# A minibinder against a DUF3168 domain-containing protein

The surface that the binder covers on this DUF3168 domain-containing protein is made largely of loops, with a stretch of strand and short pieces of helix. It presents aromatic and aliphatic side chains alongside polar groups and exposed backbone.

Target sequence: MLIEEALFTALNASPQLSALPIRPYVAGPNDAAPYIVWSEPVGKRSSSLQGDSGLANPRFQIDVYSPDVIQASQLRKAVRDAILDSPILGAVHLIEGGTYEPDTKLFRYWQDFSLWFYD

The starting design is a three-helix minibinder of 73 residues: SLEDLDRMLDQQPPTNERARFLYDQLRRLVREVERFERENPGASEEEIREFERDLFIEILQKLREFRRRLKRQ

Structure prediction before any mutation:
Amino acid sequence: MLIEEALFTALNASPQLSALPIRPYVAGPNDAAPYIVWSEPVGKRSSSLQGDSGLANPRFQIDVYSPDVIQASQLRKAVRDAILDSPILGAVHLIEGGTYEPDTKLFRYWQDFSLWFYD
Amino acid sequence: SLEDLDRMLDQQPPTNERARFLYDQLRRLVREVERFERENPGASEEEIREFERDLFIEILQKLREFRRRLKRQ
């Protein structure tokens, strides 16, 4: 199973998230807020500890978007719980932040996770 | 590298116990793999990866136990 598939499965297992769109990189044209977007902002596999090591730690960013700041904050927590309580035992919450997107009028919370696994 | 792991550890607040635990365990793994390579200079890349993988599996079991203990608190 690809690590991206494990991430999606972890998010989709949450009852708070599974009814919402969960999309890679960008929301679809028909996706109404609230929705979840995940991405790998640093890009690929520079995560090996020792060059030829089989250990990997890709960094994923999970964004929640909502027109309601309280709902956005609740979804932020649901994302963190979904990943940290998942079978991805090597998941680590790194940093997070939030902003308001004036063009779309959505509150955005983003969170970065490192997902350690043996490739 | 150990330097990368030290940097990752230093970037985490003290309250992120899970991250700090994992990074400490990974530092130990790196040292053990280096020791294995020194003590077994004829070991193939596959043998080294198998040793590394087994150590990482042990770390994951410790993380499972760590997560279970946090929930009881």
């Amino acid at each position: 199973m690809l690590i991206e598939e494990a991430l999606f499965t972890a998010l989709n297992a949450s009852p708070q998230l599974s009814a919402l769109p969960i999309r890679p990189y960008v929301a679809g044209p028909n996706d109404a807020a609230p929705y979840i977007v995940w991405s790998e902002p640093v890009g690929k596999r520079s995560s090996s500890l020792q060059g030829d090591s089989g250990l990997a730690n890709p960094r994923f960013q999970i964004d929640v978007y909502s027109p309601d700041v309280i709902q956005a904050s609740q979804l932020r927590k649901a994302v963190r719980d979904a990943i940290l309580d998942s079978p991805i035992l090597g998941a680590v919450h790194l940093i997070e932040g939030g902003t308001y997107e004036p063009d779309t009028k959505l509150f955005r919370y983003w969170q970065d996770f490192s997902l350690w696994f043996y490739d | 590298s150990l330097e990368d792991l030290d940097r990752m550890l230093d970037q985490q607040p003290p309250t992120n116990e899970r991250a700090r635990f994992l990074y400490d365990q990974l530092r130990r793994l790196v040292r053990e793999v280096e020791r294995f390579e020194r003590e077994n200079p004829g070991a193939s890349e596959e043998e080294i990866r198998e040793f590394e993988r087994d150590l990482f599996i042990e770390i994951l079991q410790k993380l499972r136990e760590f997560r279970r203990r946090l929930k009881r608190q």

All structures and binding outcomes here are computational estimates, and none has been measured. Each trial makes one or two swaps in the baseline, the best design so far, and the swaps carry forward only if the variant is predicted to be better.

## Trial 1: S1D and E52A

Binder S1 grazes target L49. Binder E52, in helix 3, lies against target S53 and Y118 and hydrogen-bonds to both, as well as to the G54 backbone. Introducing S1D and E52A lowers the predicted affinity.

A52 keeps only a faint contact with target Y118, and D1 skims target S48, L49 and D52. Binder Q12 gains hydrogen bonds to target N57 and S114. The lost glutamate bonds are a likely cost, though this pair cannot separate the swaps.

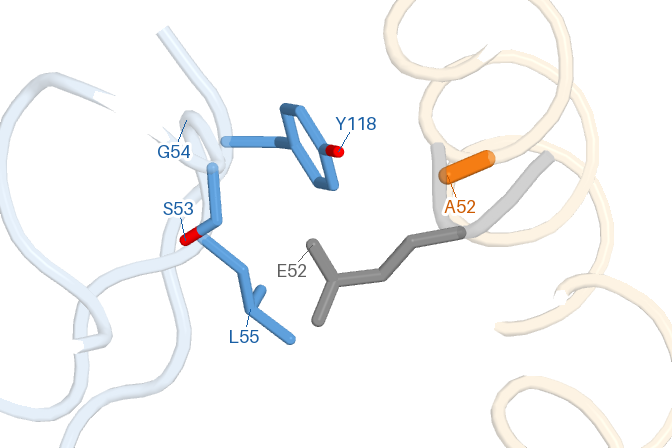
E52A, with the old side chain in gray, the new one in orange, and target S53, G54, L55 and Y118 in blue. Here and below, any dashes link polar atoms that lie close in one sampled model; a bond that most other predictions lack is treated as absent in the text.

## Trial 2: L26M and E52R

Binder L26, in helix 2, rests on target W116, while E52 bonds to target S53, G54 and Y118. If L26M and E52R are introduced, the predicted verdict is severe impairment.

M26 reaches target L55 as well as W116. R52 still lies against target S53 and Y118, but hydrogen-bonds only to the S53 backbone. Arginine's side chain donates hydrogen bonds where glutamate's accepts them, so it is probably a poor substitute, although the methionine may also contribute.

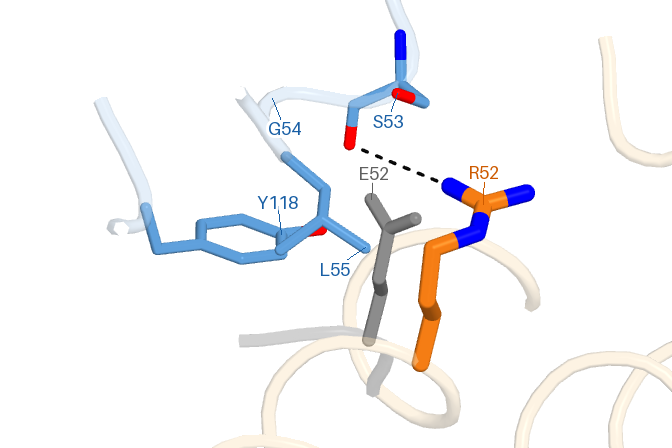
E52R beside target S53, G54, L55 and Y118.

## Trial 3: R7Q

Binder R7, in helix 1, has no lasting contact with the target. Set against the baseline, the R7Q variant is predicted to bind about the same.

Q7 finds no partner either, which suggests that the charge here matters little. The swap is not kept.

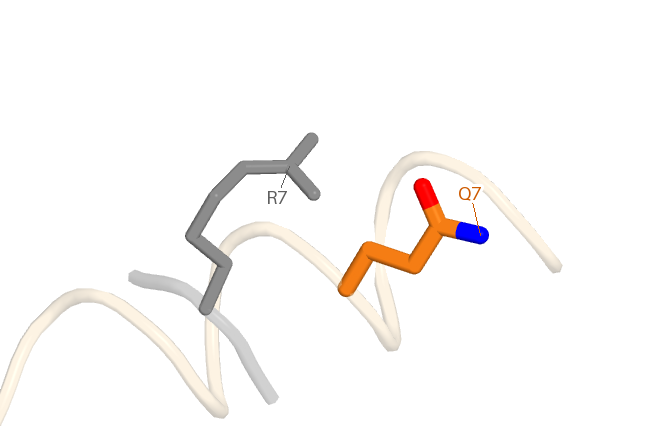
R7Q, with the old binder laid onto the new pose and no target residue near enough to draw.

## Trial 4: E52A

This swap alone trims the binder glutamate that links target S53, G54 and Y118. For the E52A variant, predicted affinity falls steeply.

A52 only brushes target S53, and binder R18 loses its packing with target L84 and its bond to the A91 backbone. A methyl group cannot hydrogen-bond, so the glutamate's polar network appears important. The contacts do not settle why the loss is milder alongside S1D.

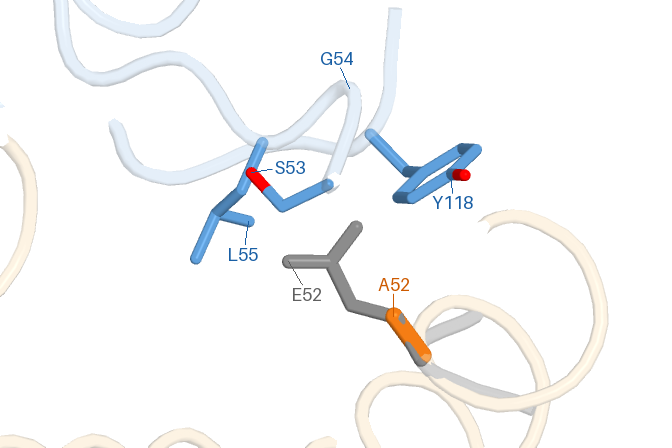
E52A near target S53, G54, L55 and Y118.

## Trial 5: R64S

Binder R64, in helix 3, leans on target L89. The R64S change seems to hurt predicted binding.

S64 hardly reaches that leucine, and a new contact between binder A19 and target V92 does not compensate. Arginine has a hydrocarbon stem beneath its charged tip, and serine is probably too short to supply the same packing.

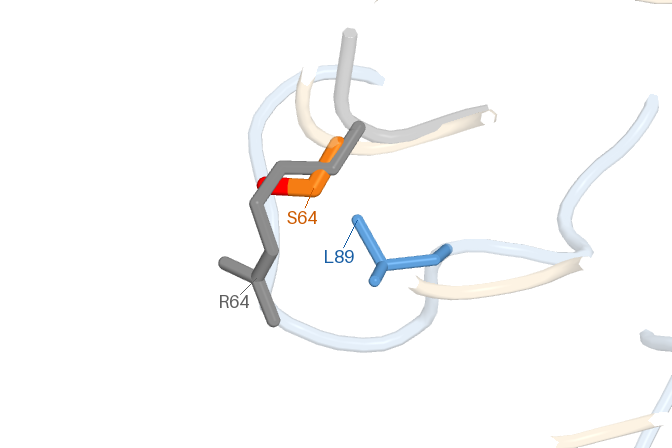
R64S next to target L89.

## Trial 6: E52F and L60N

Along helix 3, binder E52 bonds to target S53, G54 and Y118, and binder L60 meets target L89. Introducing E52F and L60N sharply lowers the predicted affinity.

The variant cannot be placed reliably on the target, so its contacts are unknown. One swap removes hydrogen-bond acceptors and the other makes a nonpolar contact polar, and either could be responsible.

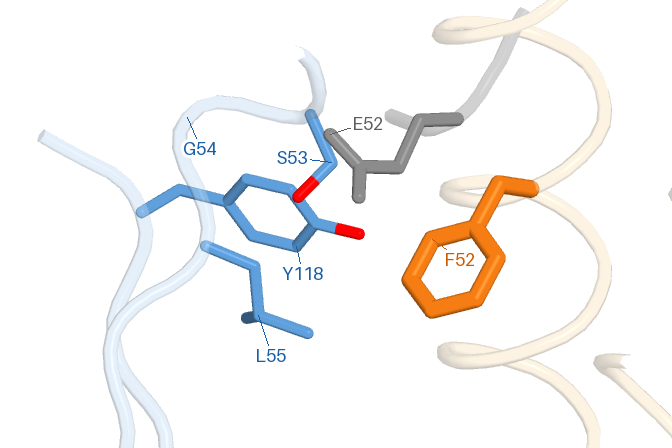
E52F with target S53, G54, L55 and Y118.

## Trial 7: R67K

Binder R67, late in helix 3, lies against target D85 and hydrogen-bonds to the backbone of L84, D85 and S86. With R67K, the computed verdict for binding is impairment.

K67 keeps the contacts with target D85 and S86 but loses the bond to L84. Since the charge is unchanged, the likely difference is shape: arginine's broad guanidinium group can span more backbone carbonyls than lysine's amine.

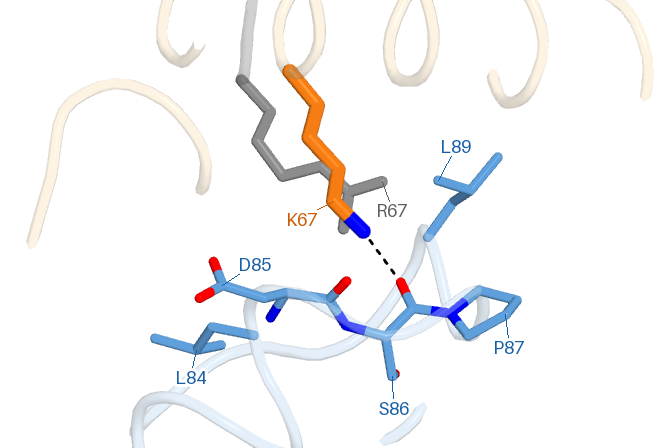
R67K beside target L84, D85, S86, P87 and L89.

## Trial 8: R49M and E52G

The backbone of binder R49, in helix 3, hydrogen-bonds to target Y118, which binder E52 also holds along with target S53 and G54. So, this variant versus the baseline: it is predicted to bind more weakly.

The binder shifts, leaving M49 in light contact with target G54, Y118 and D119, and G52 scarcely reaching Y118. Binder R53 gains a bond to the target D119 backbone. The missing glutamate network is again a plausible cause, and glycine may also loosen the helix.

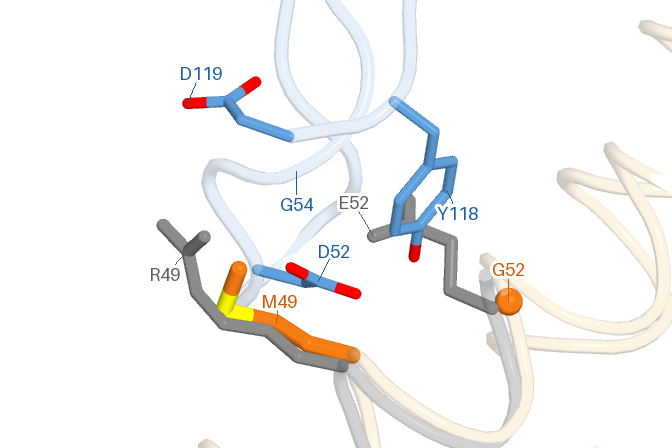
R49M and E52G near target D52, G54, Y118 and D119, with the old binder laid onto the new pose.

## Trial 9: E52N

A shorter, neutral amide replaces the binder carboxylate that bonds to target S53, G54 and Y118. For the E52N variant, modelled affinity falls relative to the baseline.

N52 only grazes target S53 and Y118, without the hydrogen bonds, and binder L22 and L29 lose their packing with target W116 and L55, respectively. Polarity alone seems insufficient: the site probably needs glutamate's reach, its charge, or both.

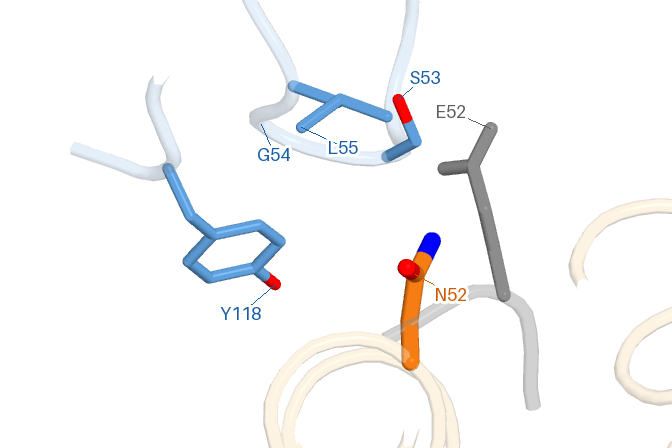
E52N among target S53, G54, L55 and Y118.

## Trial 10: L22D and E52F

Binder L22, in helix 2, sits against target W116, and E52 makes its bonds to target S53, G54 and Y118. Together, L22D and E52F seem to hurt predicted binding badly.

In a shifted pose, D22 meets target L89 and G90, bonding to the G90 backbone. F52 lies against target S53 and Y118 without hydrogen bonds, and binder R18 loses its bonds to target L89 and A91. The new contacts apparently cannot replace the leucine's packing and the glutamate's network.

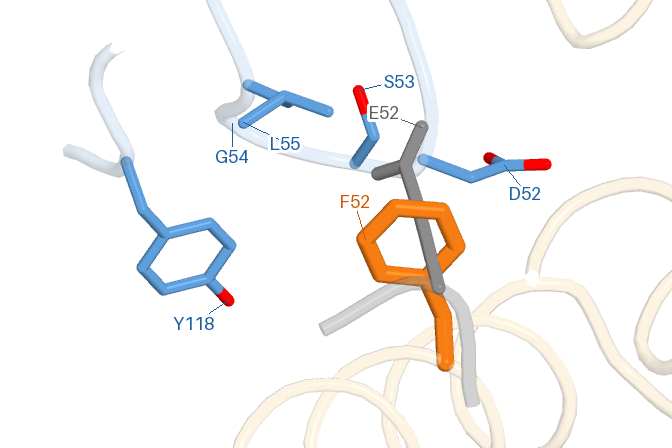
E52F beside target D52, S53, G54, L55 and Y118.

## Trial 11: L26V and F56H

Binder L26 touches target W116, and binder F56, in helix 3, nestles among target L55, W116, F117 and Y118. Introducing L26V and F56H greatly lowers the expected affinity.

No trustworthy arrangement of the complex emerges. Valine is shorter than leucine and histidine more polar than phenylalanine, so the pair plausibly disrupts the hydrophobic cluster around target W116. Neither swap can be blamed alone.

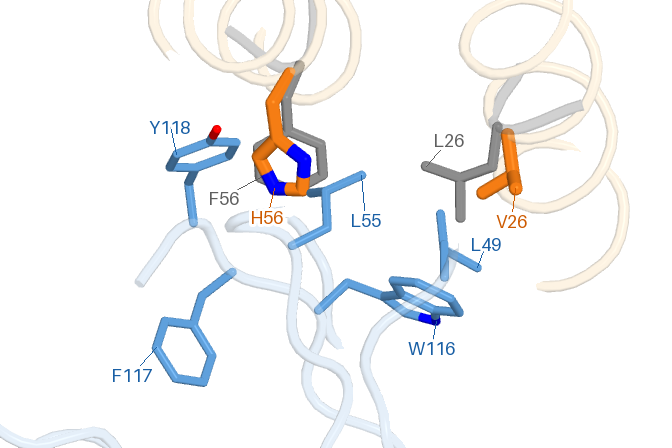
F56H and L26V laid onto the earlier design's pose, with target L49, L55, W116, F117 and Y118.

## Trial 12: L26Y and V30I

Both swaps enlarge side chains in binder helix 2, where L26 contacts target W116 and V30 has no regular target partner. If L26Y and V30I are introduced, the predicted verdict is heavy impairment.

The binder's placement is too uncertain to read contacts from. Tyrosine may crowd the space beside target W116, or the added bulk may disturb the binder's own core.

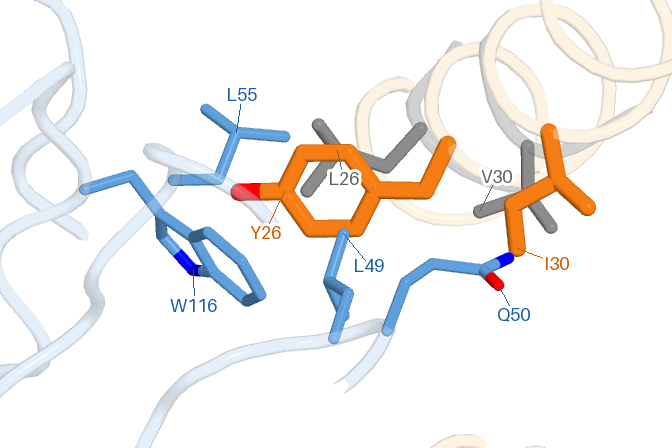
L26Y and V30I laid onto the earlier design's pose, with target L49, Q50, L55 and W116.

## Trial 13: D4P

Binder D4, near the start of helix 1, makes no persistent contact with the target. Compared with the baseline, the D4P variant is predicted to bind tighter.

P4 fits against target Q50 and G51. Nearby, the backbone of binder S1 now hydrogen-bonds to target D52 and binder L2 meets target S53, although binder L5 leaves target L49. Proline is well tolerated in a helix's first turn, and its ring probably adds packing while steadying the N-terminus. D4P joins the baseline.

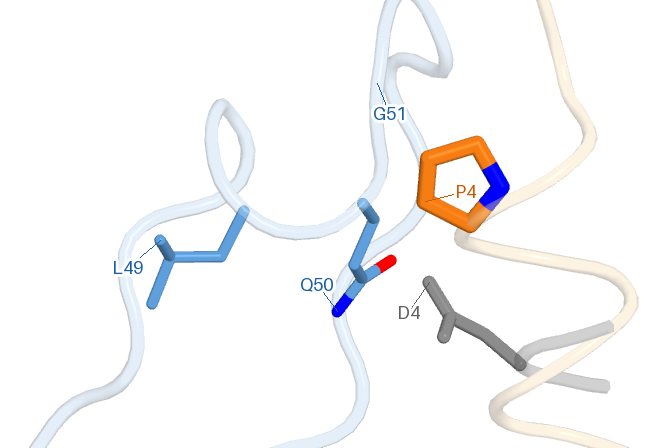
D4P near target L49, Q50 and G51, with the old binder laid onto the new pose.

## Trial 14: L29H

Binder L29, in helix 2, rests against target L55. For the L29H variant, predicted affinity drops far below the baseline.

There is no dependable model of the bound variant. A polar, flat imidazole probably fits poorly in a space that suits leucine, whether against the target or between the binder's helices.

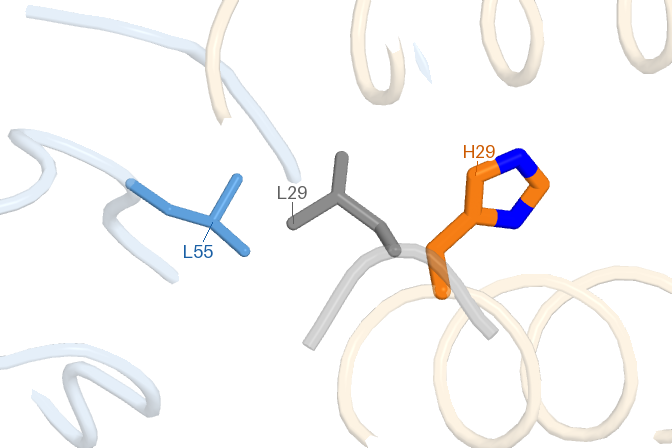
L29H next to target L55.

## Trial 15: L63K and K71Y

In helix 3, binder L63 skims target L89 and G90, and binder K71 forms a salt bridge with target D85. The L63K and K71Y changes seem to do little to predicted binding.

The pose moves, and K63 bonds to the backbone of target L84, S86 and L89. Y71 has no stable partner, while binder R18 forms a salt bridge with target D85. Binder S1 and L2 lose their hold on target D52 and S53. Gains and losses appear to cancel, and neither swap is kept.

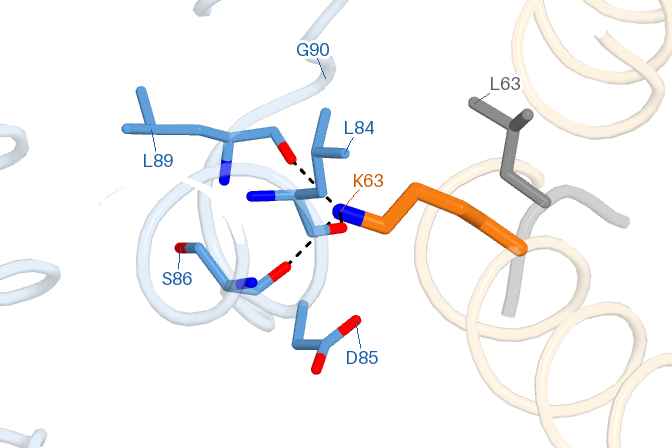
L63K beside target L84, D85, S86, L89 and G90.

## Trial 16: L29I and R53L

Binder L29 contacts target L55, and binder R53, in helix 3, lies along target Y118. Introducing L29I and R53L lowers the computed affinity by a wide margin.

L53 still meets target Y118, but I29 loses touch with the target. The binder shifts, giving up its N-terminal contacts with target D52 and S53. Taken with L29H, this suggests that position 29 favors leucine's particular shape, though R53L may share the blame.

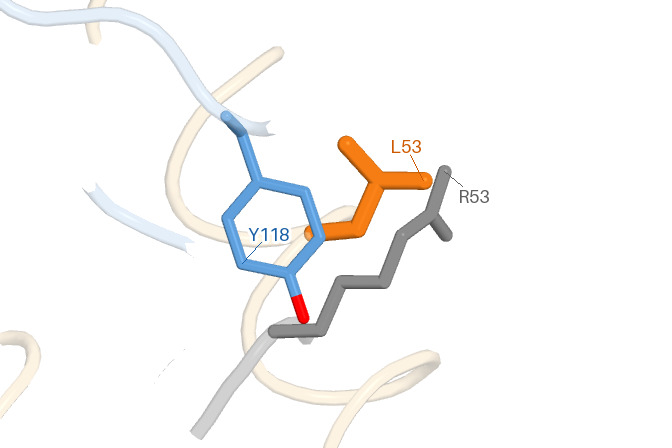
R53L against target Y118.

## Trial 17: D6E and R35E

Neither binder D6, in helix 1, nor binder R35, in helix 2, consistently touches the target. If D6E and R35E are introduced, the predicted verdict is improvement.

Neither new glutamate engages the target, so the contacts do not explain the gain. Glutamate favors helices more than aspartate does, and R35E makes the binder more negative, but these are only possible reasons. Both swaps join D4P in the baseline.

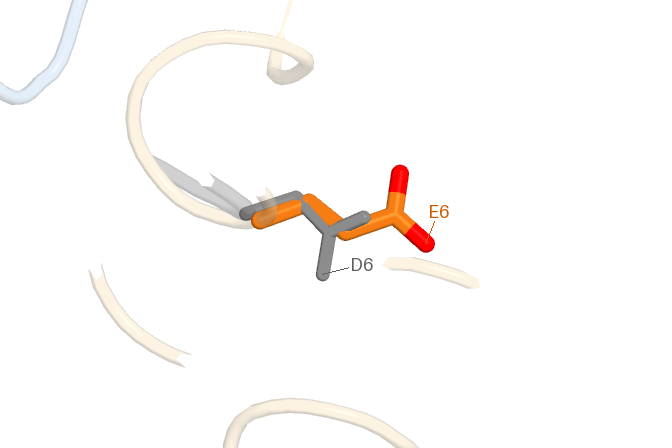
D6E, with no target residue close enough to draw.

## Trial 18: R7Q

In the updated baseline, binder R7 still has no settled target partner. So, the R7Q variant versus this baseline: the two are predicted to bind about equally.

Q7 also stays off the interface, so the position seems indifferent to this swap in either background. R7 remains.

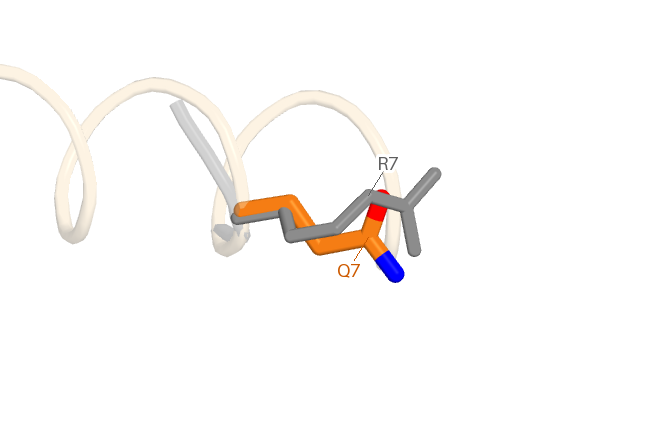
R7Q, with no target residue within drawing range.

## Trial 19: Q12F and L70K

Binder Q12, in the loop after helix 1, brushes target W116, while binder L70, in helix 3, has no sustained target contact. For the variant with Q12F and L70K, predicted affinity falls sharply.

F12 only grazes target R59 and L94, and K70 finds no partner. Binder S1 loses a backbone bond to target D52, binder P4 leaves target G51, and binder T15 loses its bond to the target H93 backbone. The ring may unsettle the loop, or the lysine may disturb helix packing; the pair leaves this open. Neither is kept.

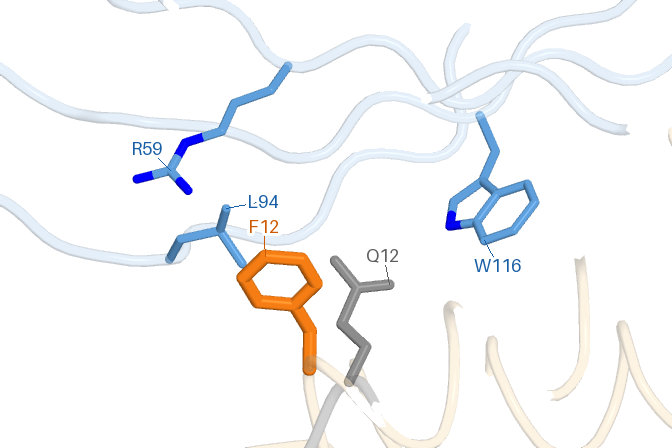
Q12F near target R59, L94 and W116.

## The resulting design: D4P, D6E and R35E

The best design overall carries D4P, D6E and R35E. It is predicted to bind better than the starting design, and its interface is modelled with confidence.

Final sequence: SLEPLERMLDQQPPTNERARFLYDQLRRLVREVEEFERENPGASEEEIREFERDLFIEILQKLREFRRRLKRQ

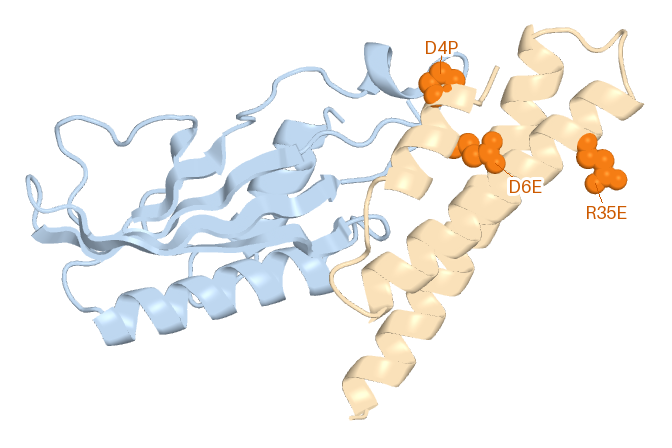
The whole final complex, with the target in pale blue, the binder in pale orange, and the side chains changed by D4P, D6E and R35E as orange spheres.

## What this target wants from a binder

The predictions favor a nonpolar center around target W116, covered by binder L5, M8, L9, L22, L26 and F56. They support keeping leucine at 22 and 26 and phenylalanine at 56, although that evidence comes from paired swaps. Leucine is also preferred at binder position 29. Target L89 is met by binder L60 and R64, and the long arginine does better than serine.

Around this center, the predictions favor precise hydrogen bonding. Glutamate at binder position 52 links target S53, G54 and Y118, and every variant lacking it fares worse. Arginine at binder position 67 suits the backbone of target L84 to S86 better than lysine does, and binder R18 makes similar backbone bonds nearby. Proline at binder position 4 appears to settle the N-terminus against target Q50 to S53. Away from the interface, glutamates at binder positions 6 and 35 are favored as a pair, for uncertain reasons.

The predictions argue against shortening the polar anchors, putting polar or ill-fitting side chains in the nonpolar center, and assuming that a swap is safe because it keeps the charge.